Mutational analysis of a nanobody designed against a HicA family toxin

The target is a HicA family toxin from a type II toxin-antitoxin system of Bacteroidota; the sequence used may represent a single domain of the protein.

Target sequence: MKSSELLKRLQRDGWYIAEQQPGSHFLMCHPTKKAPTPTGCISVTFHGSSEVGKGLASKLLKQAGLK

Starting binder, a 126-residue nanobody (VHH): EVQLVESGGGVVQPGGSLRLSCAASGFFVELYNLYWYRQAAGIERELIASIDVFDNTYYVDSVKGRFTISRDNSENTMYLQMNSLRAEDTGLYYCARPKDTHPGDLLGTNEEFYYWGQGTLVTVSS

Co-folded model of the target and the binder:
Amino acid sequence: MKSSELLKRLQRDGWYIAEQQPGSHFLMCHPTKKAPTPTGCISVTFHGSSEVGKGLASKLLKQAGLK
Amino acid sequence: EVQLVESGGGVVQPGGSLRLSCAASGFFVELYNLYWYRQAAGIERELIASIDVFDNTYYVDSVKGRFTISRDNSENTMYLQMNSLRAEDTGLYYCARPKDTHPGDLLGTNEEFYYWGQGTLVTVSS
Repeated sequence: MKSSELLKRLQRDGWYIAEQQPGSHFLMCHPTKKAPTPTGCISVTFHGSSEVGKGLASKLLKQAGLK
Repeated sequence: EVQLVESGGGVVQPGGSLRLSCAASGFFVELYNLYWYRQAAGIERELIASIDVFDNTYYVDSVKGRFTISRDNSENTMYLQMNSLRAEDTGLYYCARPKDTHPGDLLGTNEEFYYWGQGTLVTVSS
């Protein structure tokens, strides 16, 4: 799965970019959902059309409640 | 550092065409809703076109059918194609990015802060 596709799937579920962090990291939050993380938000690294490792993609989707 | 640099403005005759560019740095254009505003002399800035992260678009009625917003993720640039230009289109054109981006917010009503470019001047003279 491409990094851009993963981010768009999160955005389609209502996760928004609340903060751009160093190193192409983005803090994504949801108005009504809380990820099982200290902030309740998901930290996602963006690399454009580069592939995301299957394990990492699965982890992030699980944190978002999409898997 | 987030930066937006507009270009492509100039002097054109009525009925002419211009293509404005908004070159972005410090962020990826595909991750944010992006907006074109214009400002005529003595008037507040007016939202004229926007594109959200899903490529849905908004146009104010006065430009519908004449202007087309787009972006090129590989060039990290947003564009405004302006056709059939009229004298009332004269003004300073700005591209803008919100501080946060909320998917589907074409009007930017949930955004508190925008990053702005310097503006590019479009003059439509008869």

The site on the target spans helical residues (Ser4, Leu7, Lys8, Gln11, Arg12), strand residues (Tyr16, Ile17, Ala18, Gln20, Phe26) and the loop residues Trp15 and Phe46. The nanobody meets it with all three binding loops, CDR1, CDR2 and CDR3. Numbering runs sequentially along each chain and follows no antibody scheme. All structures and binding outcomes here come from computed models of the complex, not from measurement. Each step mutates the incumbent, meaning the best design so far, and is compared with it.

Step 1. The mutation p.Phe54Gln replaces a CDR2 phenylalanine that rests against Gln11 and Arg12 of the target helix. For this binder, the change is predicted to hinder binding, and the starting design is kept. The variant cannot be placed reliably on the target, so its contacts are unknown. A flexible, polar amide may be a poor substitute for a flat ring lying along the carbon portions of those two side chains.

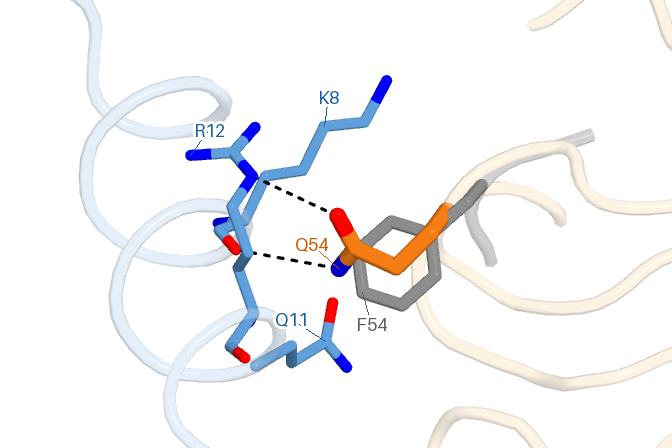
Close-up of p.Phe54Gln, with the old side chain in gray, the new one in orange and target Lys8, Gln11 and Arg12 in blue. The close-ups each come from a single predicted structure, whose polar contacts are dashed; some don't hold up in repeat predictions, and the text doesn't count them.

Step 2. At the same position, p.Phe54Tyr adds a hydroxyl to the ring that touches target Gln11 and Arg12. Predicted binding after this mutation is worse than that of the incumbent, and Phe54 stays. Again no dependable binding geometry emerges. An aromatic ring alone appears insufficient; since both replacements add polarity, the position may prefer an entirely nonpolar side chain.

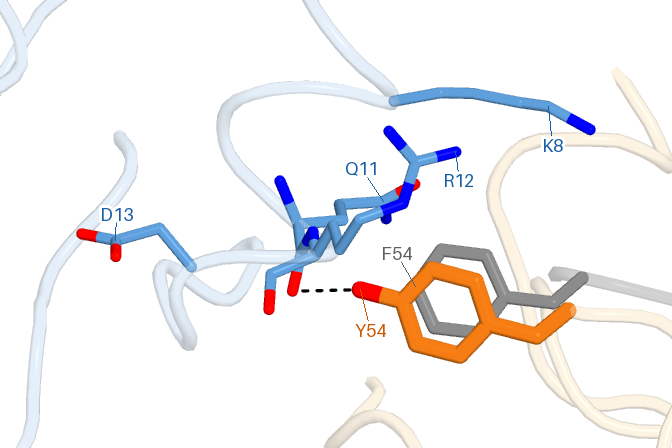
The p.Phe54Tyr mutation beside target Lys8, Gln11, Arg12 and Asp13.

Step 3. In CDR3, p.Thr101Asn replaces a threonine that only grazes target Tyr16 and Ile17. If this mutation were made, binding would be expected to improve, and the variant becomes the incumbent. Asn101 forms a backbone-to-backbone hydrogen bond with target Ile17, while binder Tyr32 gains contact with Ile17 and binder Pro103 with target Trp15. Because the new bond involves only main-chain atoms, the side chain probably acts indirectly: removing threonine's beta branch may let the loop settle against the target strand.

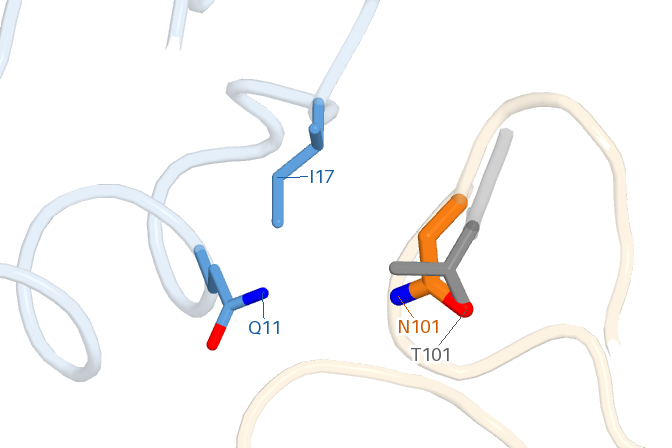
The p.Thr101Asn mutation with target Gln11 and Ile17.

Step 4. In CDR1, p.Phe28Trp enlarges a ring that lies against target Phe26 and Phe46. The mutation likely makes the binder neither tighter nor looser than the incumbent, according to the model, and is not adopted. Trp28 keeps the contact with Phe46 but not with Phe26, and binder Leu31 loses contact with target Ile17. The larger ring seems to be accommodated without adding useful packing.

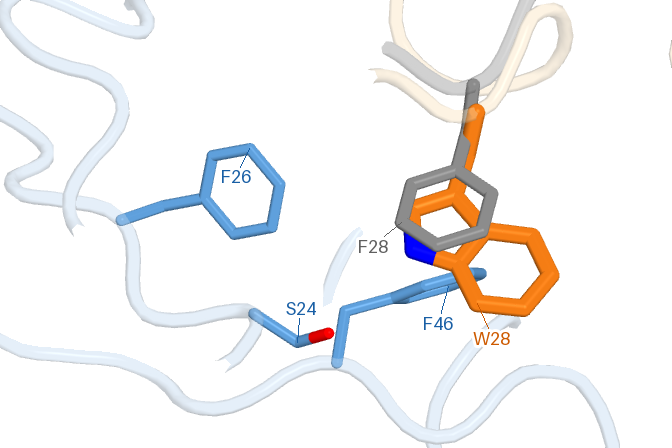
The p.Phe28Trp mutation near target Ser24, Phe26 and Phe46.

Step 5. The mutation p.His102Ile exchanges a CDR3 histidine, which leans on target Tyr16, for a branched aliphatic residue. In the prediction this hinders binding, so His102 is retained. The modelled complex is too uncertain for contacts to be assigned. A plausible explanation is that the flat imidazole fits against the tyrosine ring in a way that isoleucine cannot, despite its greater hydrophobicity.

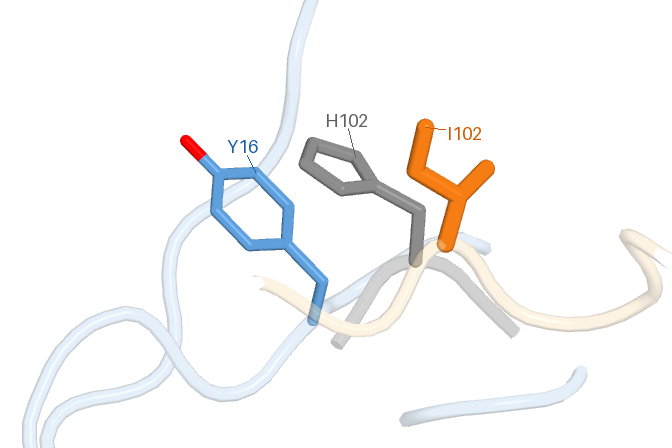
The p.His102Ile mutation next to target Tyr16.

Step 6. With p.His102Tyr, the same histidine facing target Tyr16 becomes a phenol. Computed binding is on par with that of the incumbent, which remains unchanged. Tyr102 sits against Tyr16, as histidine does. Together with step 5, this suggests that the position needs a planar ring, with some latitude in its identity.

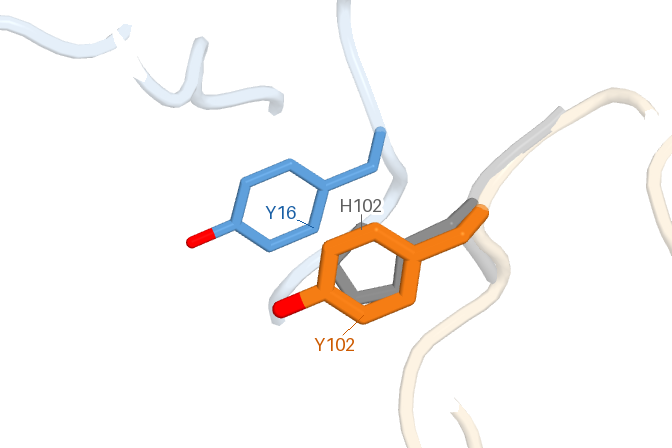
The p.His102Tyr mutation next to target Tyr16.

Step 7. The mutation p.Glu30Asp shortens a CDR1 glutamate that contacts target Phe46 and makes a backbone hydrogen bond to target Lys8. Were it made, binding would be expected to suffer, so Glu30 is kept. The variant has no well-defined position on the target. As the negative charge is preserved, reach may be what matters, with glutamate's extra methylene supplying a surface for Phe46.

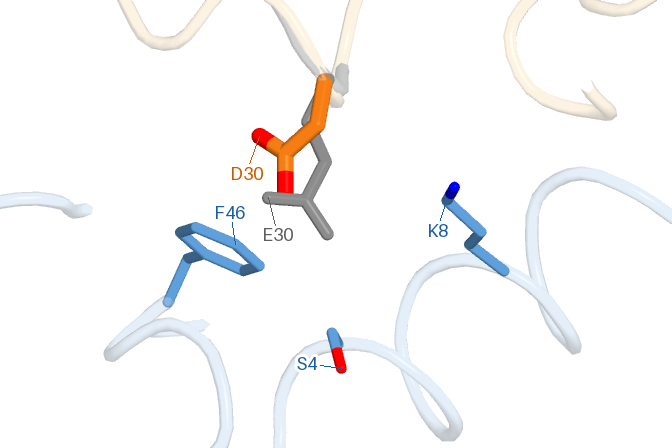
The p.Glu30Asp mutation with target Ser4, Lys8 and Phe46.

Step 8. In CDR3, p.Pro103Leu replaces a proline nestled among target Gln11, Trp15 and Tyr16. The prediction is of a looser binder than the incumbent, and the mutation is dropped. No trustworthy contacts can be read for Leu103. Proline's compact ring restricts the backbone as well as filling space, so leucine may either relax the loop or fit the surface less well.

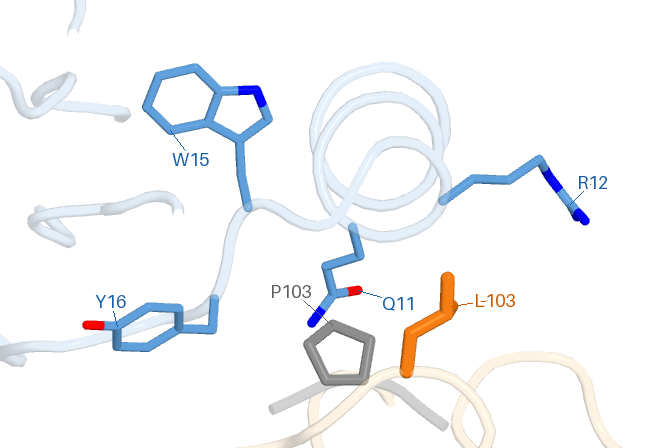
The p.Pro103Leu mutation among target Gln11, Arg12, Trp15 and Tyr16.

Step 9. The mutation p.Leu31Asn alters a CDR1 leucine that touches target Leu7, Ile17, Phe26 and Phe46 and has a backbone hydrogen bond to target Gln11. For this binder, it is computed to hinder binding and is not retained. The model does not settle on a credible complex. Those four target side chains form a hydrophobic patch, where an amide would probably give up its water without finding replacement hydrogen bonds.

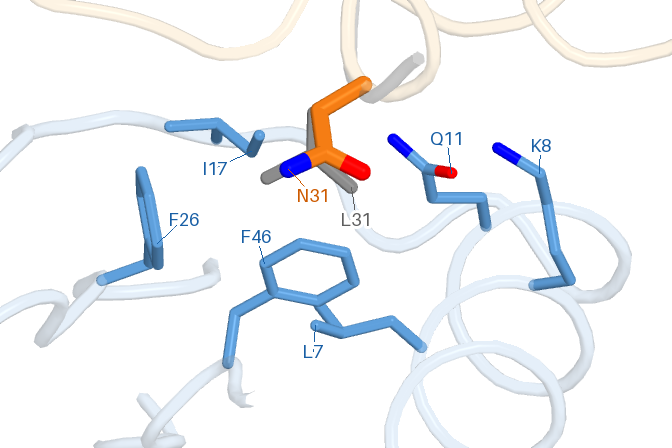
The p.Leu31Asn variant laid onto the earlier design's pose, with target Leu7, Lys8, Gln11, Ile17, Phe26 and Phe46.

Step 10. With p.Glu30Asn, a shorter, neutral amide replaces the glutamate that meets target Phe46 and forms a backbone hydrogen bond to target Lys8. Modelled binding is worse than that of the incumbent, and Glu30 again stays. The variant's placement is unreliable. Aspartate and asparagine differ in charge but are both one carbon shorter than glutamate, which points to length as the shared problem without excluding a role for charge.

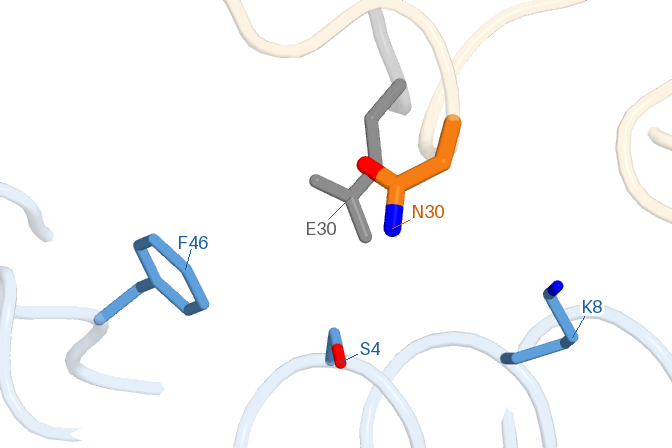
The p.Glu30Asn mutation with target Ser4, Lys8 and Phe46.

Step 11. In CDR3, p.Asp100Glu lengthens an aspartate that abuts target Ala18. If this change were made, binding would be expected to improve greatly; it joins Asn101 in the new incumbent. Glu100 still contacts Ala18, and binder Asn101 now also packs against target Ile17, whereas binder Leu31 loses its Ile17 contact and its backbone hydrogen bond to target Gln11. The longer side chain may help CDR3 seat along the strand, but these mixed changes do not explain the size of the gain.

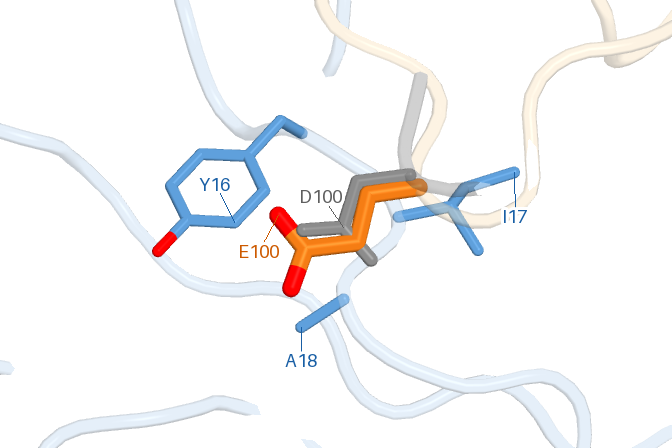
The p.Asp100Glu mutation alongside target Tyr16, Ile17 and Ala18.

Step 12. The mutation p.Tyr32Ala trims a CDR1 tyrosine that lies on target Ile17 and hydrogen-bonds to target Gln20. The model indicates a far looser binder than the incumbent, so Tyr32 is kept. Ala32 has no consistent contact with the target. Binder Glu30 and Asn101 lose their packing against target Phe46 and Ile17, respectively, although binder Phe28 and Leu31 regain target Phe26 and Ile17. The tyrosine probably both grips the strand and helps position its neighbours.

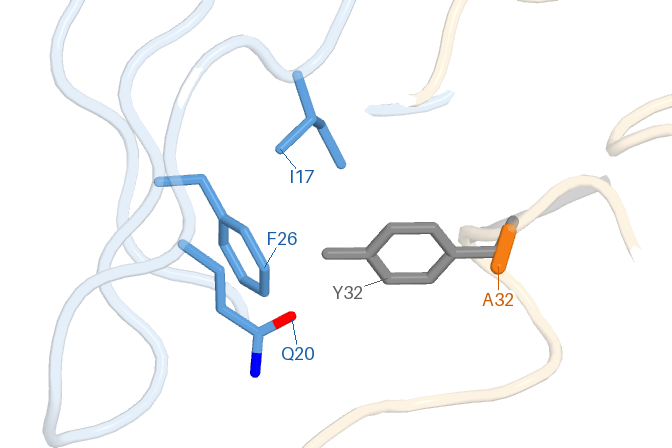
The p.Tyr32Ala mutation with target Ile17, Gln20 and Phe26.

Step 13. With p.Leu31Gly, the binder is left without the side chain that currently touches target Leu7, Phe26 and Phe46. This is predicted to hinder binding, and the incumbent stands. Gly31 makes only a backbone hydrogen bond to target Gln11. That bond apparently cannot compensate for leaving part of the hydrophobic patch uncovered.

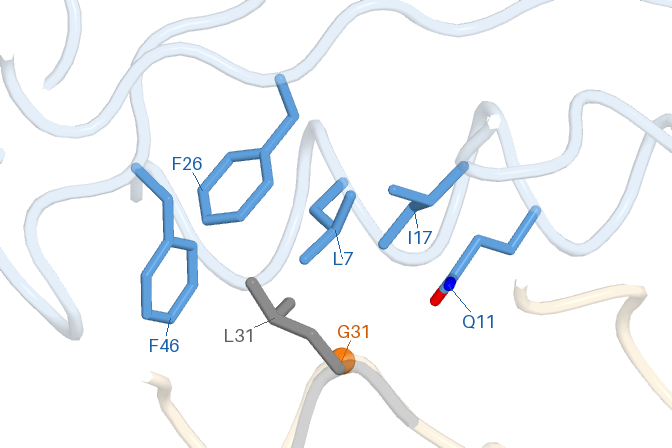
The p.Leu31Gly mutation with target Leu7, Gln11, Ile17, Phe26 and Phe46.

Step 14. The mutation p.Leu31Lys puts a long, positively charged residue in place of the leucine contacting target Leu7, Phe26 and Phe46. Predicted binding is far worse than that of the incumbent, and Leu31 remains. No reliable arrangement of the two proteins is found. Burying a charge among nonpolar groups is probably costlier than burying an amide or leaving a gap, and all three replacements are consistent with a need for hydrophobic bulk.

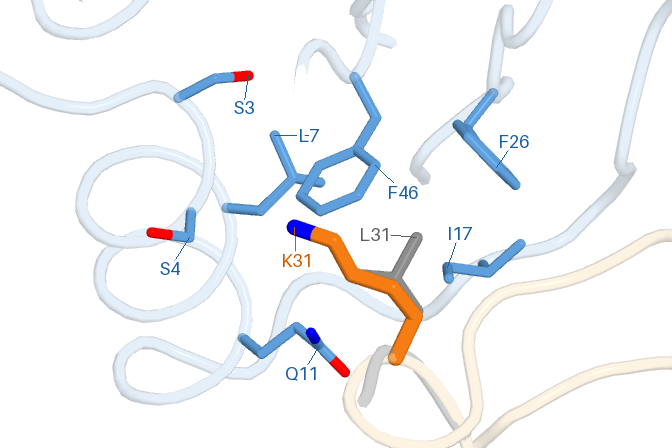
The p.Leu31Lys variant laid onto the earlier design's pose, with target residues including Leu7, Ile17, Phe26 and Phe46.

Step 15. In CDR3, p.Asn101Arg replaces the asparagine that both packs against target Ile17 and shares a main-chain hydrogen bond with it. Were this mutation made, binding would be expected to be severely compromised, so Asn101 is preserved. The complex is too poorly defined to show what Arg101 touches. Although arginine has the same backbone atoms, its length and charge may prevent the close approach that pairing with the strand requires.

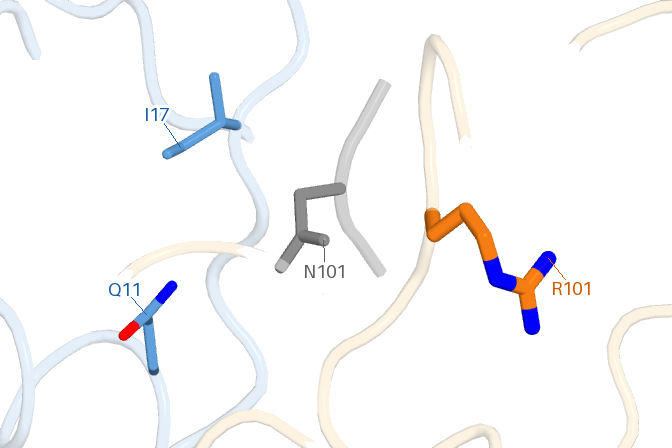
The p.Asn101Arg mutation with target Gln11 and Ile17.

Step 16. The mutation p.Phe28Pro replaces the CDR1 phenylalanine, which in the incumbent contacts only target Phe46. By the model's estimate it makes a tighter binder, and it is carried forward with Glu100 and Asn101. Pro28 touches both target Phe26 and Phe46, and binder Leu31 recovers its contact with target Ile17. Given that tryptophan brings no gain here, shape probably matters more than size, and proline may hold CDR1 in a conformation that suits the patch.

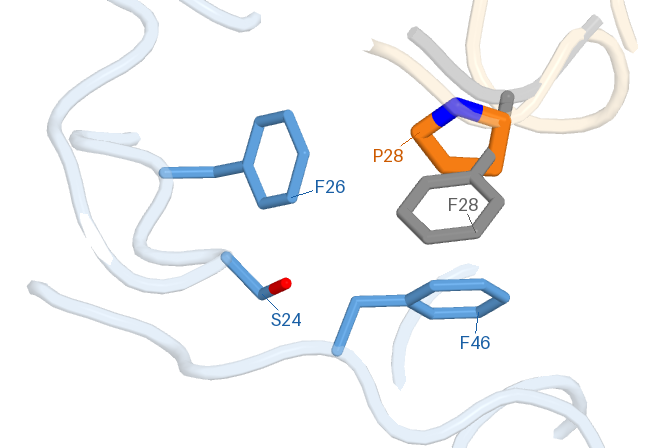
The p.Phe28Pro mutation near target Ser24, Phe26 and Phe46.

Step 17. At the adjacent position, p.Phe27Asn replaces a phenylalanine that has only marginal contact with target Gln20. For this binder, the mutation is predicted to hinder binding and is set aside. Asn27 likewise just brushes Gln20, and binder Asn101 gains a hydrogen bond to target Gln11. These contacts do not account for the decline; Phe27 may instead support the shape of CDR1 from within the nanobody.

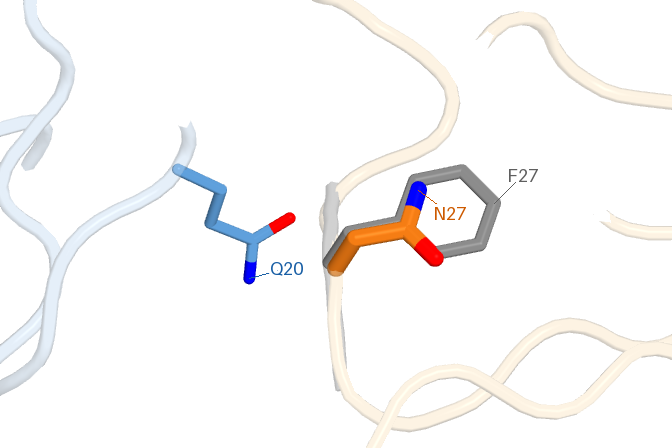
The p.Phe27Asn mutation with target Gln20.

Step 18. At the base of CDR3, p.Arg97Leu replaces an arginine that hydrogen-bonds to target Gln20. Computed binding after the mutation is worse than that of the incumbent, which keeps Arg97. Leu97 makes no persistent contact with the target. The likely reason is that leucine has neither the reach nor the hydrogen-bond donors to engage the glutamine.

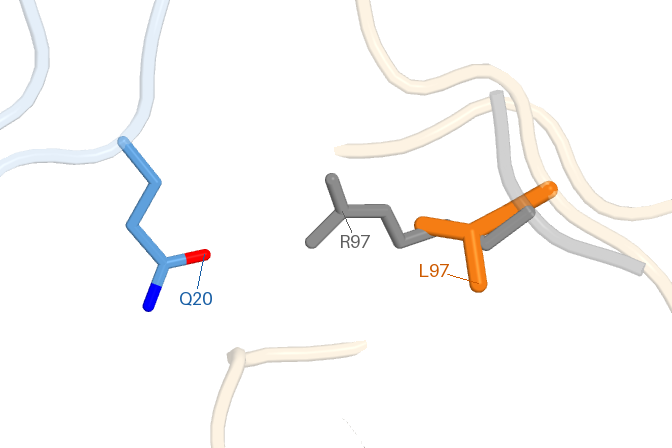
The p.Arg97Leu mutation with target Gln20.

The best design overall is the incumbent from step 16, p.Phe28Pro + p.Asp100Glu + p.Thr101Asn. It is predicted to bind far better than the starting nanobody, and its interface is modelled with confidence.

Final sequence: EVQLVESGGGVVQPGGSLRLSCAASGFPVELYNLYWYRQAAGIERELIASIDVFDNTYYVDSVKGRFTISRDNSENTMYLQMNSLRAEDTGLYYCARPKENHPGDLLGTNEEFYYWGQGTLVTVSS

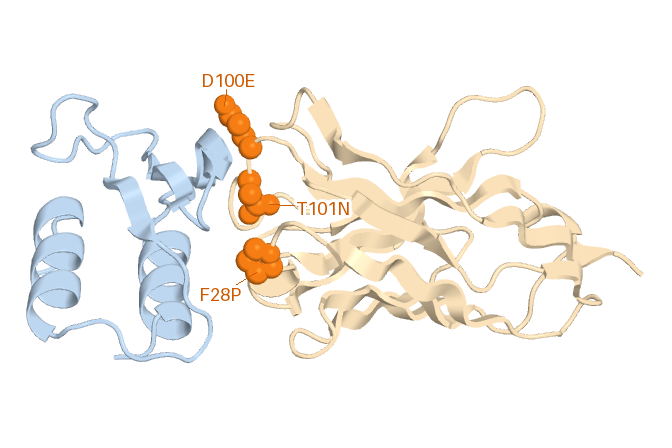
The whole final complex, with the target in pale blue, the binder in pale orange and the changed side chains Pro28, Glu100 and Asn101 as orange spheres.

Against this target, the predictions favor a binder that covers the hydrophobic patch of Leu7, Ile17, Phe26 and Phe46. In CDR1, this means a nonpolar Leu31 at the centre, a compact Pro28 beside it, a full-length Glu30 against target Phe46, and an aromatic Tyr32, which in the final model rests on target Ile17 and Phe26. Target Gln20 takes hydrogen bonds from binder Arg97 and the Gly26 backbone.

In CDR3, the predictions favor glutamate over aspartate at position 100, next to target Ala18, and asparagine at 101, where the backbone pairs with target Ile17. They also favor a flat ring, histidine or tyrosine, at 102 against target Tyr16, and proline at 103. In CDR2, phenylalanine at 54 suits the target helix best of the residues tried.

The changes most to be avoided in the binder are a positive charge at 31, arginine at 101 and removal of the Tyr32 ring. The predictions also disfavor glycine or asparagine at 31, shorter residues at 30, added polarity at 54, branched aliphatic residues at 97, 102 and 103, and asparagine in place of Phe27, even though that residue scarcely meets the target.